# Substitutions in a nanobody against a peroxiredoxin

The target was peroxiredoxin from Candidatus Midichloriaceae.

Target sequence: MNQKNEQLKIGDKAPTFESESTKGKISLTDYKDKYLVLYFYPKDATPGCTIQANEFVELYDKFQEIDTEVIGISRDSMTSHHNFCKKENIVFPLISDTDGKLCESYKVLQEKVNFGKRYVGIVRSTFIVGKDQTIHKTWYDVKASGHALNVLYAVEALKEMDEIMDE

Starting nanobody (VHH), numbered sequentially: QVQLVETGGGLVQPGGSLRLSCTASGFTVSDDYLTWYRQAPGKQRELVAVIRPGDDKTNYTDSVRGRFTISRDNTKNMVYLQMNSLKPEDTAVYYCNVYGLPSWGQGTQVTVSS

Predicted complex (target, then binder):
Amino acid sequence: MNQKNEQLKIGDKAPTFESESTKGKISLTDYKDKYLVLYFYPKDATPGCTIQANEFVELYDKFQEIDTEVIGISRDSMTSHHNFCKKENIVFPLISDTDGKLCESYKVLQEKVNFGKRYVGIVRSTFIVGKDQTIHKTWYDVKASGHALNVLYAVEALKEMDEIMDE
Amino acid sequence: QVQLVETGGGLVQPGGSLRLSCTASGFTVSDDYLTWYRQAPGKQRELVAVIRPGDDKTNYTDSVRGRFTISRDNTKNMVYLQMNSLKPEDTAVYYCNVYGLPSWGQGTQVTVSS
């Protein structure tokens, strides 16, 4: 998969999904009355992805307090996701996007080189979907450490701005 | 690394005007929501104005609506707050920010006094 067209931007309609997760089948419309954090990560149980998941777990109660759901997405199998959730006490849904369609719609796939071989992998990316089901924030190619806290601050700010912008 | 520097504050009489400026580096002001906040002595920081990327739709808290205008200059990578008809209750330190950025600049003091 080559470098694709333009990345998602603030104001874009959030790409829809209906996907299998560790919490059952879920869709974008299940969250129409909530803020939604979608974070895409390369692979279960790797050091960076474990750090990221643990930081979201640590902050999950705070996300819930501001009417926000957190969903992790990777191309790993459901079995891998269940094992990762059990090991790391992940209490939010992980979507198993084995065919890569959700990842492709969010423009997070990129050709990579590992040990001299080319493959298509997930660029660590995060999106905030507002209650209007549009994209309100994007982060492409982020570092895992510290990211979940920045996302929490962004959702808090979005909630405040929505109160003003709804006039 | 994002850096925001607020300038343009000062002492002004009631009814007067000031224009605040915010210089951004490490960030492109056209790509995100941009905001002005203020913090009066003894109060929590409050959102004052917001400008949306793309269509530049703006909105304001009720206490400043009609008196304050947020704008941006993409060529200079700057954000502005034009403050007209200033009142003593507008006295505060004013901060610009990028939506979701957890760090703040030093702010600029606006004092409205006779």

All structures and binding effects were predicted computationally, and none was measured experimentally.

## D32N and G100V

Binder Asp32 in CDR1 formed a salt bridge with target Lys137, while Gly100 in CDR3 grazed the target helix around Ala154. Relative to the starting baseline, D32N with G100V was predicted to diminish binding. No reliable pose emerged, but neutral asparagine could not have preserved the salt bridge, a plausible cost.

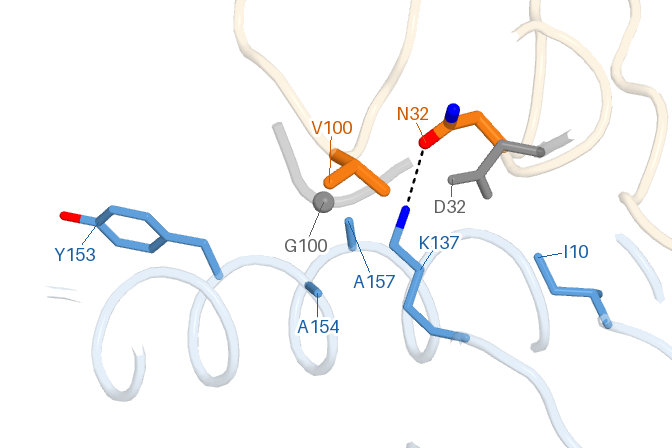
G100V and D32N (old side chains gray, new ones orange) with target Ile10, Lys137, Tyr153 and Ala154 (blue). Here and below, any dashes link polar atoms that lie close in one sampled model; some don't hold up in repeat predictions, and the text doesn't count them.

## Y33R and P53L

Binder Tyr33 in CDR1 lay against target Ile10 and Met161 and hydrogen-bonded to target His136. Pro53 in CDR2 also contacted that isoleucine. Together, Y33R and P53L were predicted to diminish binding sharply. The binding geometry was uncertain, although a charged arginine probably suited this largely nonpolar patch poorly.

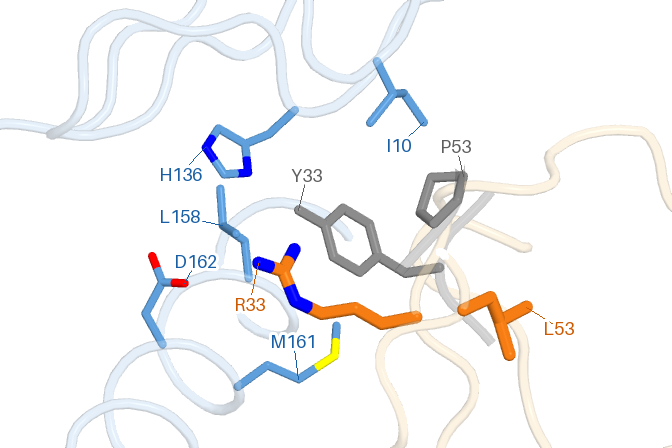
Y33R and P53L with target Ile10, His136, Leu158 and Met161.

## P53L and G100I

This design placed leucine at binder Pro53, beside target Ile10, and isoleucine at binder Gly100, beside the target helix. Predicted binding diminished. The nanobody could not be placed confidently, so the contacts offered no explanation.

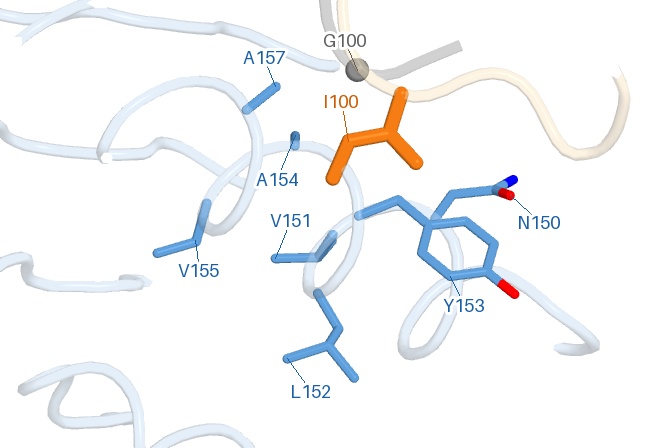
G100I laid onto the baseline pose, with target Asn150, Tyr153, Ala154 and Ala157.

## P53A and G100R

The same binder positions, facing target Ile10 and the helix, next received alanine and arginine. A large loss of binding was predicted, with no dependable pose. Removing proline may have loosened CDR2, but its effect could not be separated from that of the arginine.

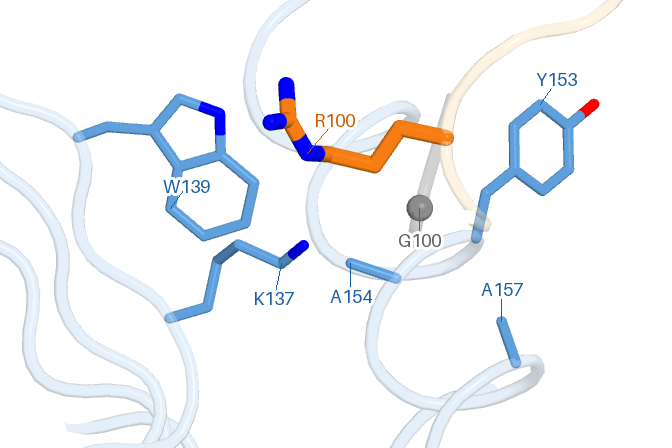
G100R with target Lys137, Trp139, Tyr153, Ala154 and Ala157.

## D32N and R52K

D32N removed the charge paired with target Lys137, while R52K changed a CDR2 arginine that had no persistent target contact. The pair was predicted to diminish binding. The pose was unresolved, though the result again fitted a useful role for the salt bridge.

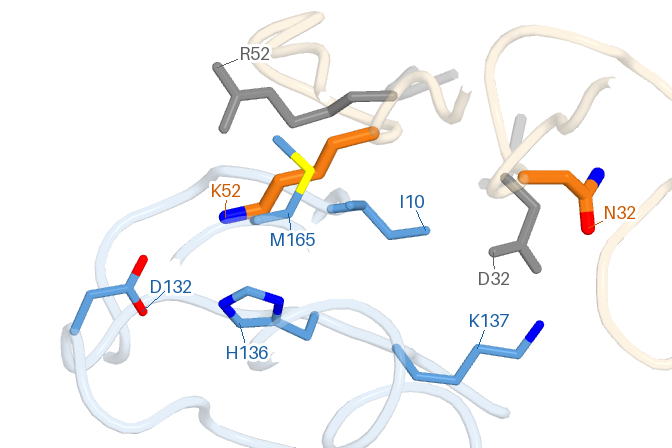
D32N and R52K with target Ile10, Lys137 and Met165.

## R52Y and Y99G

R52Y replaced the binder's unengaged arginine, and Y99G removed a large CDR3 side chain. Binder Tyr99 had rested against target Lys137, Ala154, Ala157, Leu158 and Met161, with hydrogen bonds from its backbone to the lysine and to the backbone of Ala154. The design was predicted to boost binding greatly and became the baseline.

Binder Tyr52 only brushed target Met161 and Met165, and binder Gly99 kept faint contact with target Lys137 and Ala154. However, binder Tyr33 gained packing against target Leu158 and a hydrogen bond to the backbone of target His136. Removing the bulky ring may have let Tyr33 settle into the site, while Tyr52 may have suited the nonpolar methionines better than arginine. Neither substitution was tested alone.

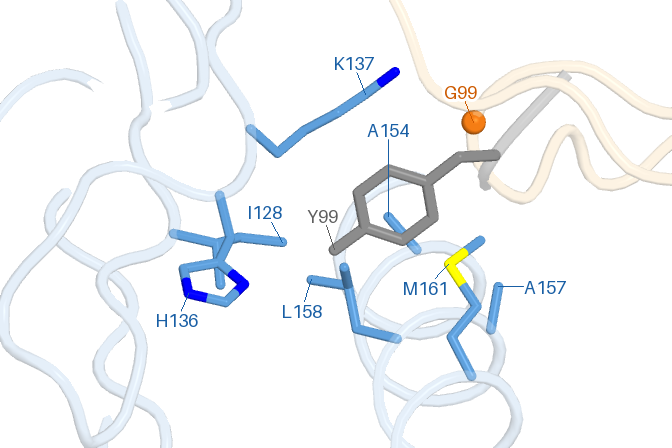
Y99G with target Lys137, Ala154, Ala157, Leu158 and Met161.

## G99A and G100R

These substitutions added side chains to both CDR3 glycines, which between them skimmed target Lys137, Tyr153, Ala154 and Ala157. Binding was predicted to diminish against the new baseline. Binder Ala99 made only light contacts and Arg100 leaned on target Ala157, while framework Tyr37 lost its packing against target Glu160. The added bulk may have shifted the nanobody.

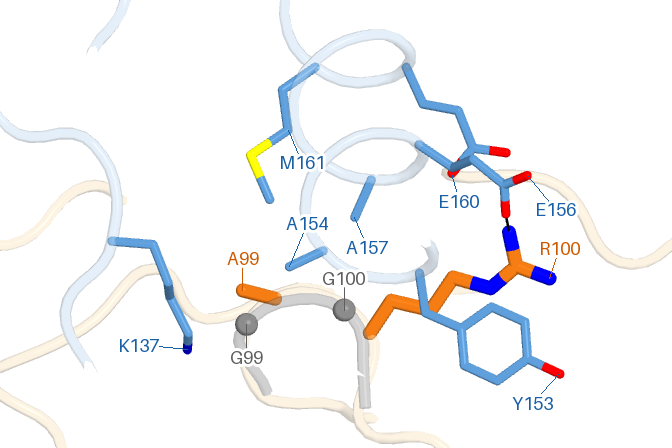
G100R and G99A with target Lys137, Ala157, Glu160 and Met161.

## L34M and L101D

Neither Leu34 in CDR1 nor Leu101 in CDR3 contacted the target consistently. Changing them to methionine and aspartate was predicted to boost binding, and both substitutions joined R52Y and Y99G in the baseline. The new residues also lacked steady target contacts, leaving the gain unexplained. An indirect effect on loop shape was possible.

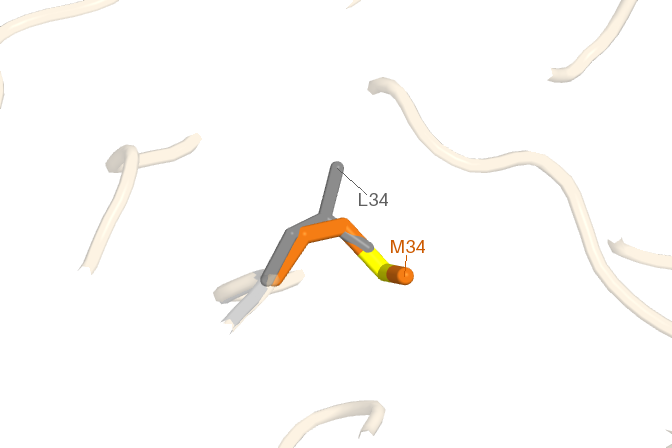
L34M, with no target residue near enough to be drawn.

## T35G and Y52G

Thr35 in CDR1 grazed target Met161, and binder Tyr52 grazed target Met161 and Met165. Replacing both with glycine diminished predicted binding severely. No trustworthy pose was obtained. These side chains may have supported the binding surface more than their light contacts suggested.

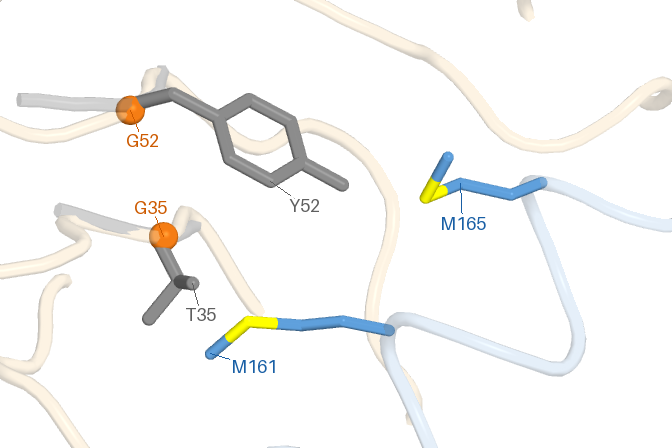
Y52G and T35G laid onto the baseline pose, with target Met161 and Met165.

## Y33A and Y52E

Y33A removed the ring lying against target Ile10, Leu158 and Met161, and Y52E put an acid where tyrosine had bordered the target methionines. The prediction was a steep fall in binding. Although the pose was uncertain, lost nonpolar packing and a charge beside a hydrophobic surface were both plausible causes.

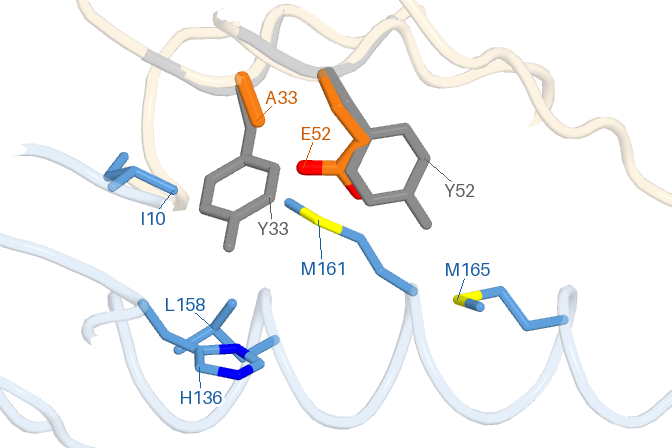
Y33A and Y52E superimposed on the baseline pose, with target Ile10, Leu158, Met161 and Met165.

## D31W and P102V

Asp31 in CDR1 made marginal contact with target Ile10, while Pro102 in CDR3 sat against target Asn150 and Tyr153. D31W with P102V was predicted to diminish binding greatly. Both new residues kept the same partners, so contacts did not explain the loss. Proline's restraint on the backbone may have mattered.

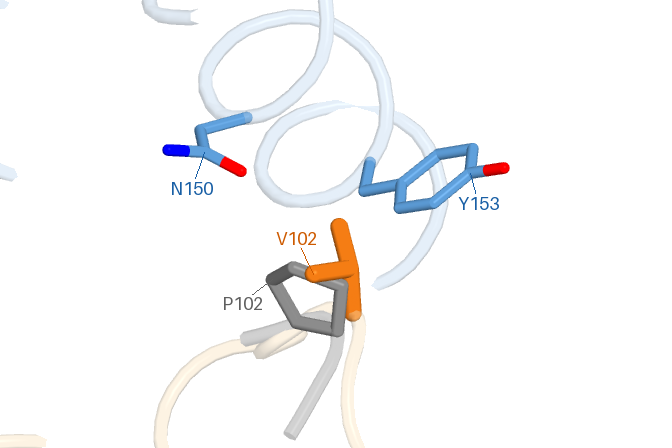
P102V with target Asn150 and Tyr153.

## P53I and P102L

Isoleucine replaced binder Pro53, next to target Ile10, and leucine replaced binder Pro102, next to target Asn150 and Tyr153. Predicted binding fell far below the baseline. Those contacts nevertheless persisted, and binder Leu102 also reached target Leu149. This suggested that one or both prolines contributed a loop shape that extra packing could not replace.

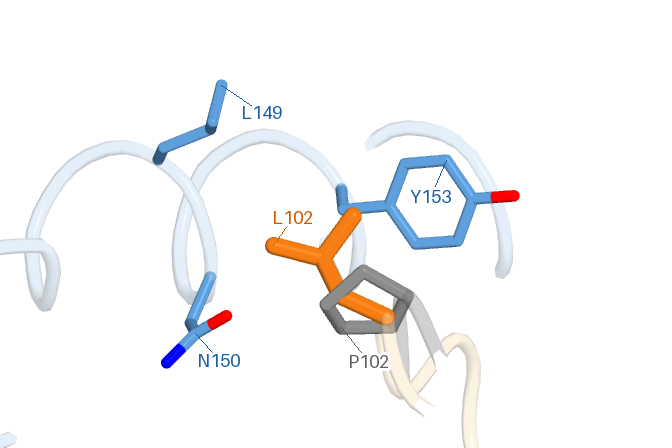
P102L with target Leu149, Asn150 and Tyr153.

## Y52D and P53I

These adjacent CDR2 substitutions replaced the tyrosine near target Met161 and Met165 and the proline on target Ile10. They were predicted to diminish binding strongly, and the complex had no well-defined arrangement. An acid near the methionines, a looser loop, or both could have been responsible.

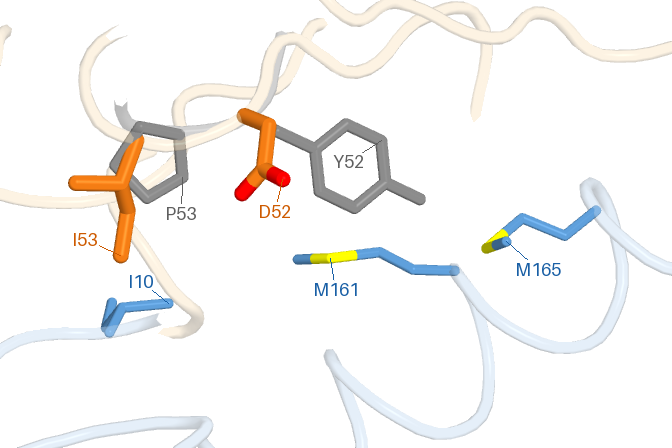
P53I and Y52D laid onto the baseline pose, with target Ile10, Met161 and Met165.

## T35M and G99Y

T35M enlarged a binder residue at the edge of target Met161. G99Y restored tyrosine where glycine had skimmed target Lys137, Ala154 and Ala157. The combination greatly diminished predicted binding.

Binder Tyr99 recovered its original contacts, and binder Met35 pressed against target Met161. However, binder Tyr33 lost its packing with target Leu158, and framework Tyr37 lost its hydrogen bond to target Glu160. This supported the inference that Tyr99 competed with Tyr33 for space, although Met35 may have contributed.

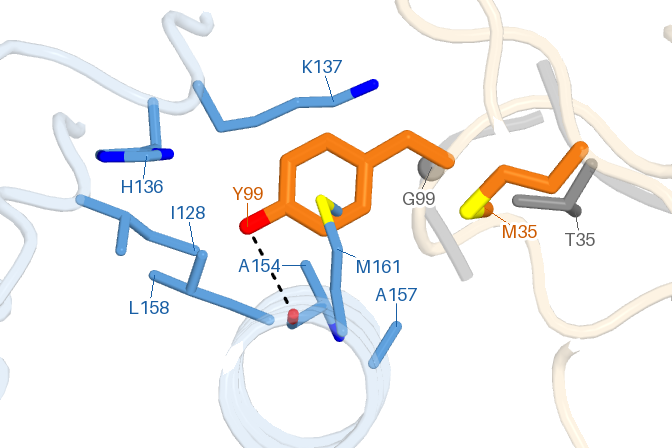
G99Y and T35M with target Lys137, Ala154, Leu158 and Met161.

## Y52I and G100N

Binder Tyr52 bordered the target methionines, and binder Gly100 lightly touched target Tyr153 and Ala157. With Y52I and G100N, much weaker binding was predicted. No reliable pose was available, but hydrophobicity alone may have been insufficient at binder position 52.

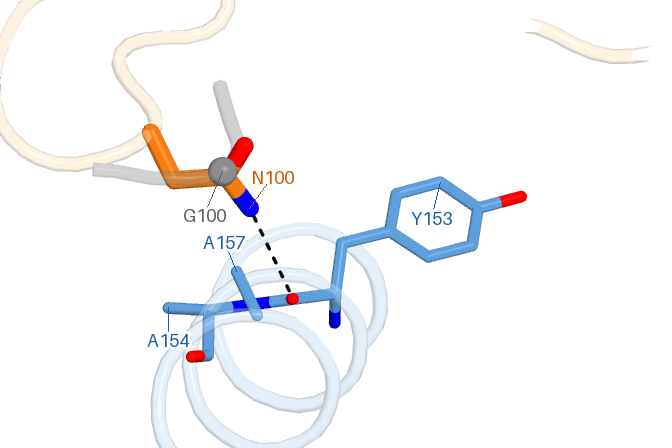
G100N with target Tyr153, Ala154 and Ala157.

## T35N and G100R

Asparagine replaced binder Thr35, near target Met161, and arginine replaced binder Gly100, near target Tyr153 and Ala157. Predicted binding was essentially unchanged, and the baseline was retained.

Binder Asn35 still grazed target Met161, binder Arg100 formed a salt bridge with target Glu160, and binder Tyr33 gained contact with target Lys137. Position 100 could thus accept a large residue in this setting. The cost of ordering and desolvating arginine may have offset the new ion pair.

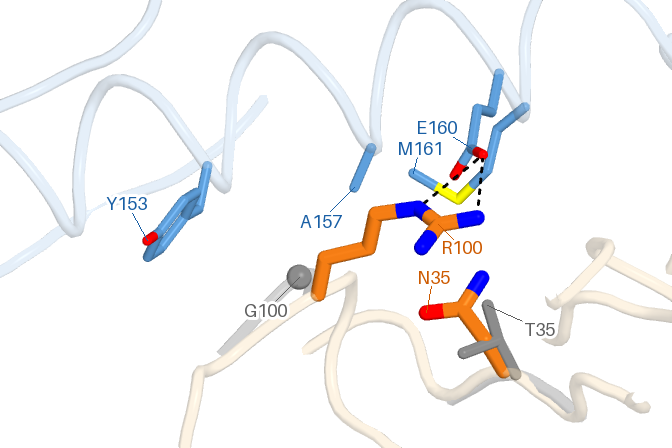
G100R and T35N with target Tyr153, Ala157, Glu160 and Met161.

## P53K and P102F

This design exchanged the binder proline on target Ile10 for lysine, and the one on target Asn150 and Tyr153 for phenylalanine. Binding was predicted to diminish sharply. The pose was indeterminate, but the result again fitted a structural role for the prolines.

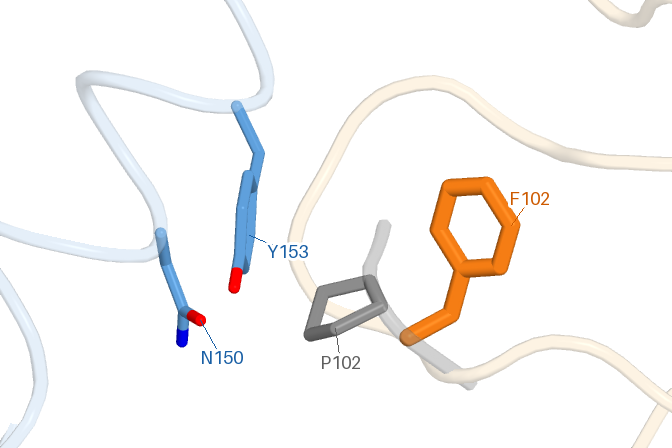
P102F superimposed on the baseline pose, with target Asn150 and Tyr153.

## Y52W and D56G

Y52W enlarged the binder ring beside target Met161 and Met165, while D56G removed a CDR2 side chain with no lasting target contact. A large drop in binding was predicted, without a credible pose. Tryptophan may have been too bulky, or glycine may have made the loop too flexible.

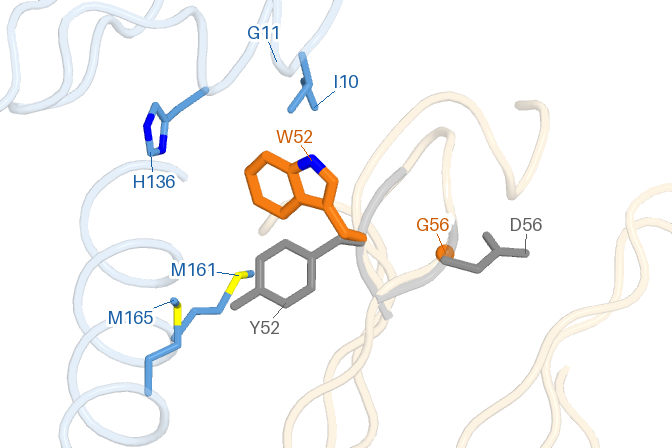
Y52W and D56G laid onto the baseline pose, with target Ile10, His136, Met161 and Met165.

## Final design: L34M, R52Y, Y99G and L101D

The best design carried these four substitutions and was predicted to bind far better than the starting nanobody, with a confidently modelled interface.

Final sequence: QVQLVETGGGLVQPGGSLRLSCTASGFTVSDDYMTWYRQAPGKQRELVAVIYPGDDKTNYTDSVRGRFTISRDNTKNMVYLQMNSLKPEDTAVYYCNVGGDPSWGQGTQVTVSS

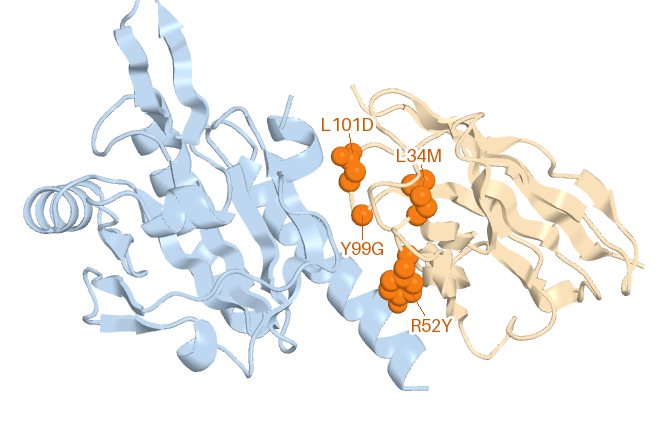
The final complex, with the target pale blue, the binder pale orange and side chains that differ from the start as orange spheres.

The predictions favored nonpolar coverage of target Ile10, Leu158, Met161, Ile164 and Met165. On the binder, this came from aromatic Tyr33 and compact Pro53, aliphatic Leu47 and Val50, and additional packing by Asn59. Binder Pro102 covered target Asn150 and Tyr153. The polar anchors were an acid at binder position 32, paired with target Lys137, and a hydrogen bond from binder Tyr37 to target Glu160. Binder positions 37, 47, 50 and 59 were never varied.

The predictions also favored binder Tyr52 together with Gly99, and Met34 together with Asp101. They disfavored designs that replaced Pro53 or Pro102, neutralized Asp32, exchanged Tyr33 or Tyr52, or put bulk back at position 99. Because substitutions came in pairs, each single-position preference remained an inference. Overall, leaving room for Tyr33 and preserving loop shape appeared to serve predicted binding better than adding contacts.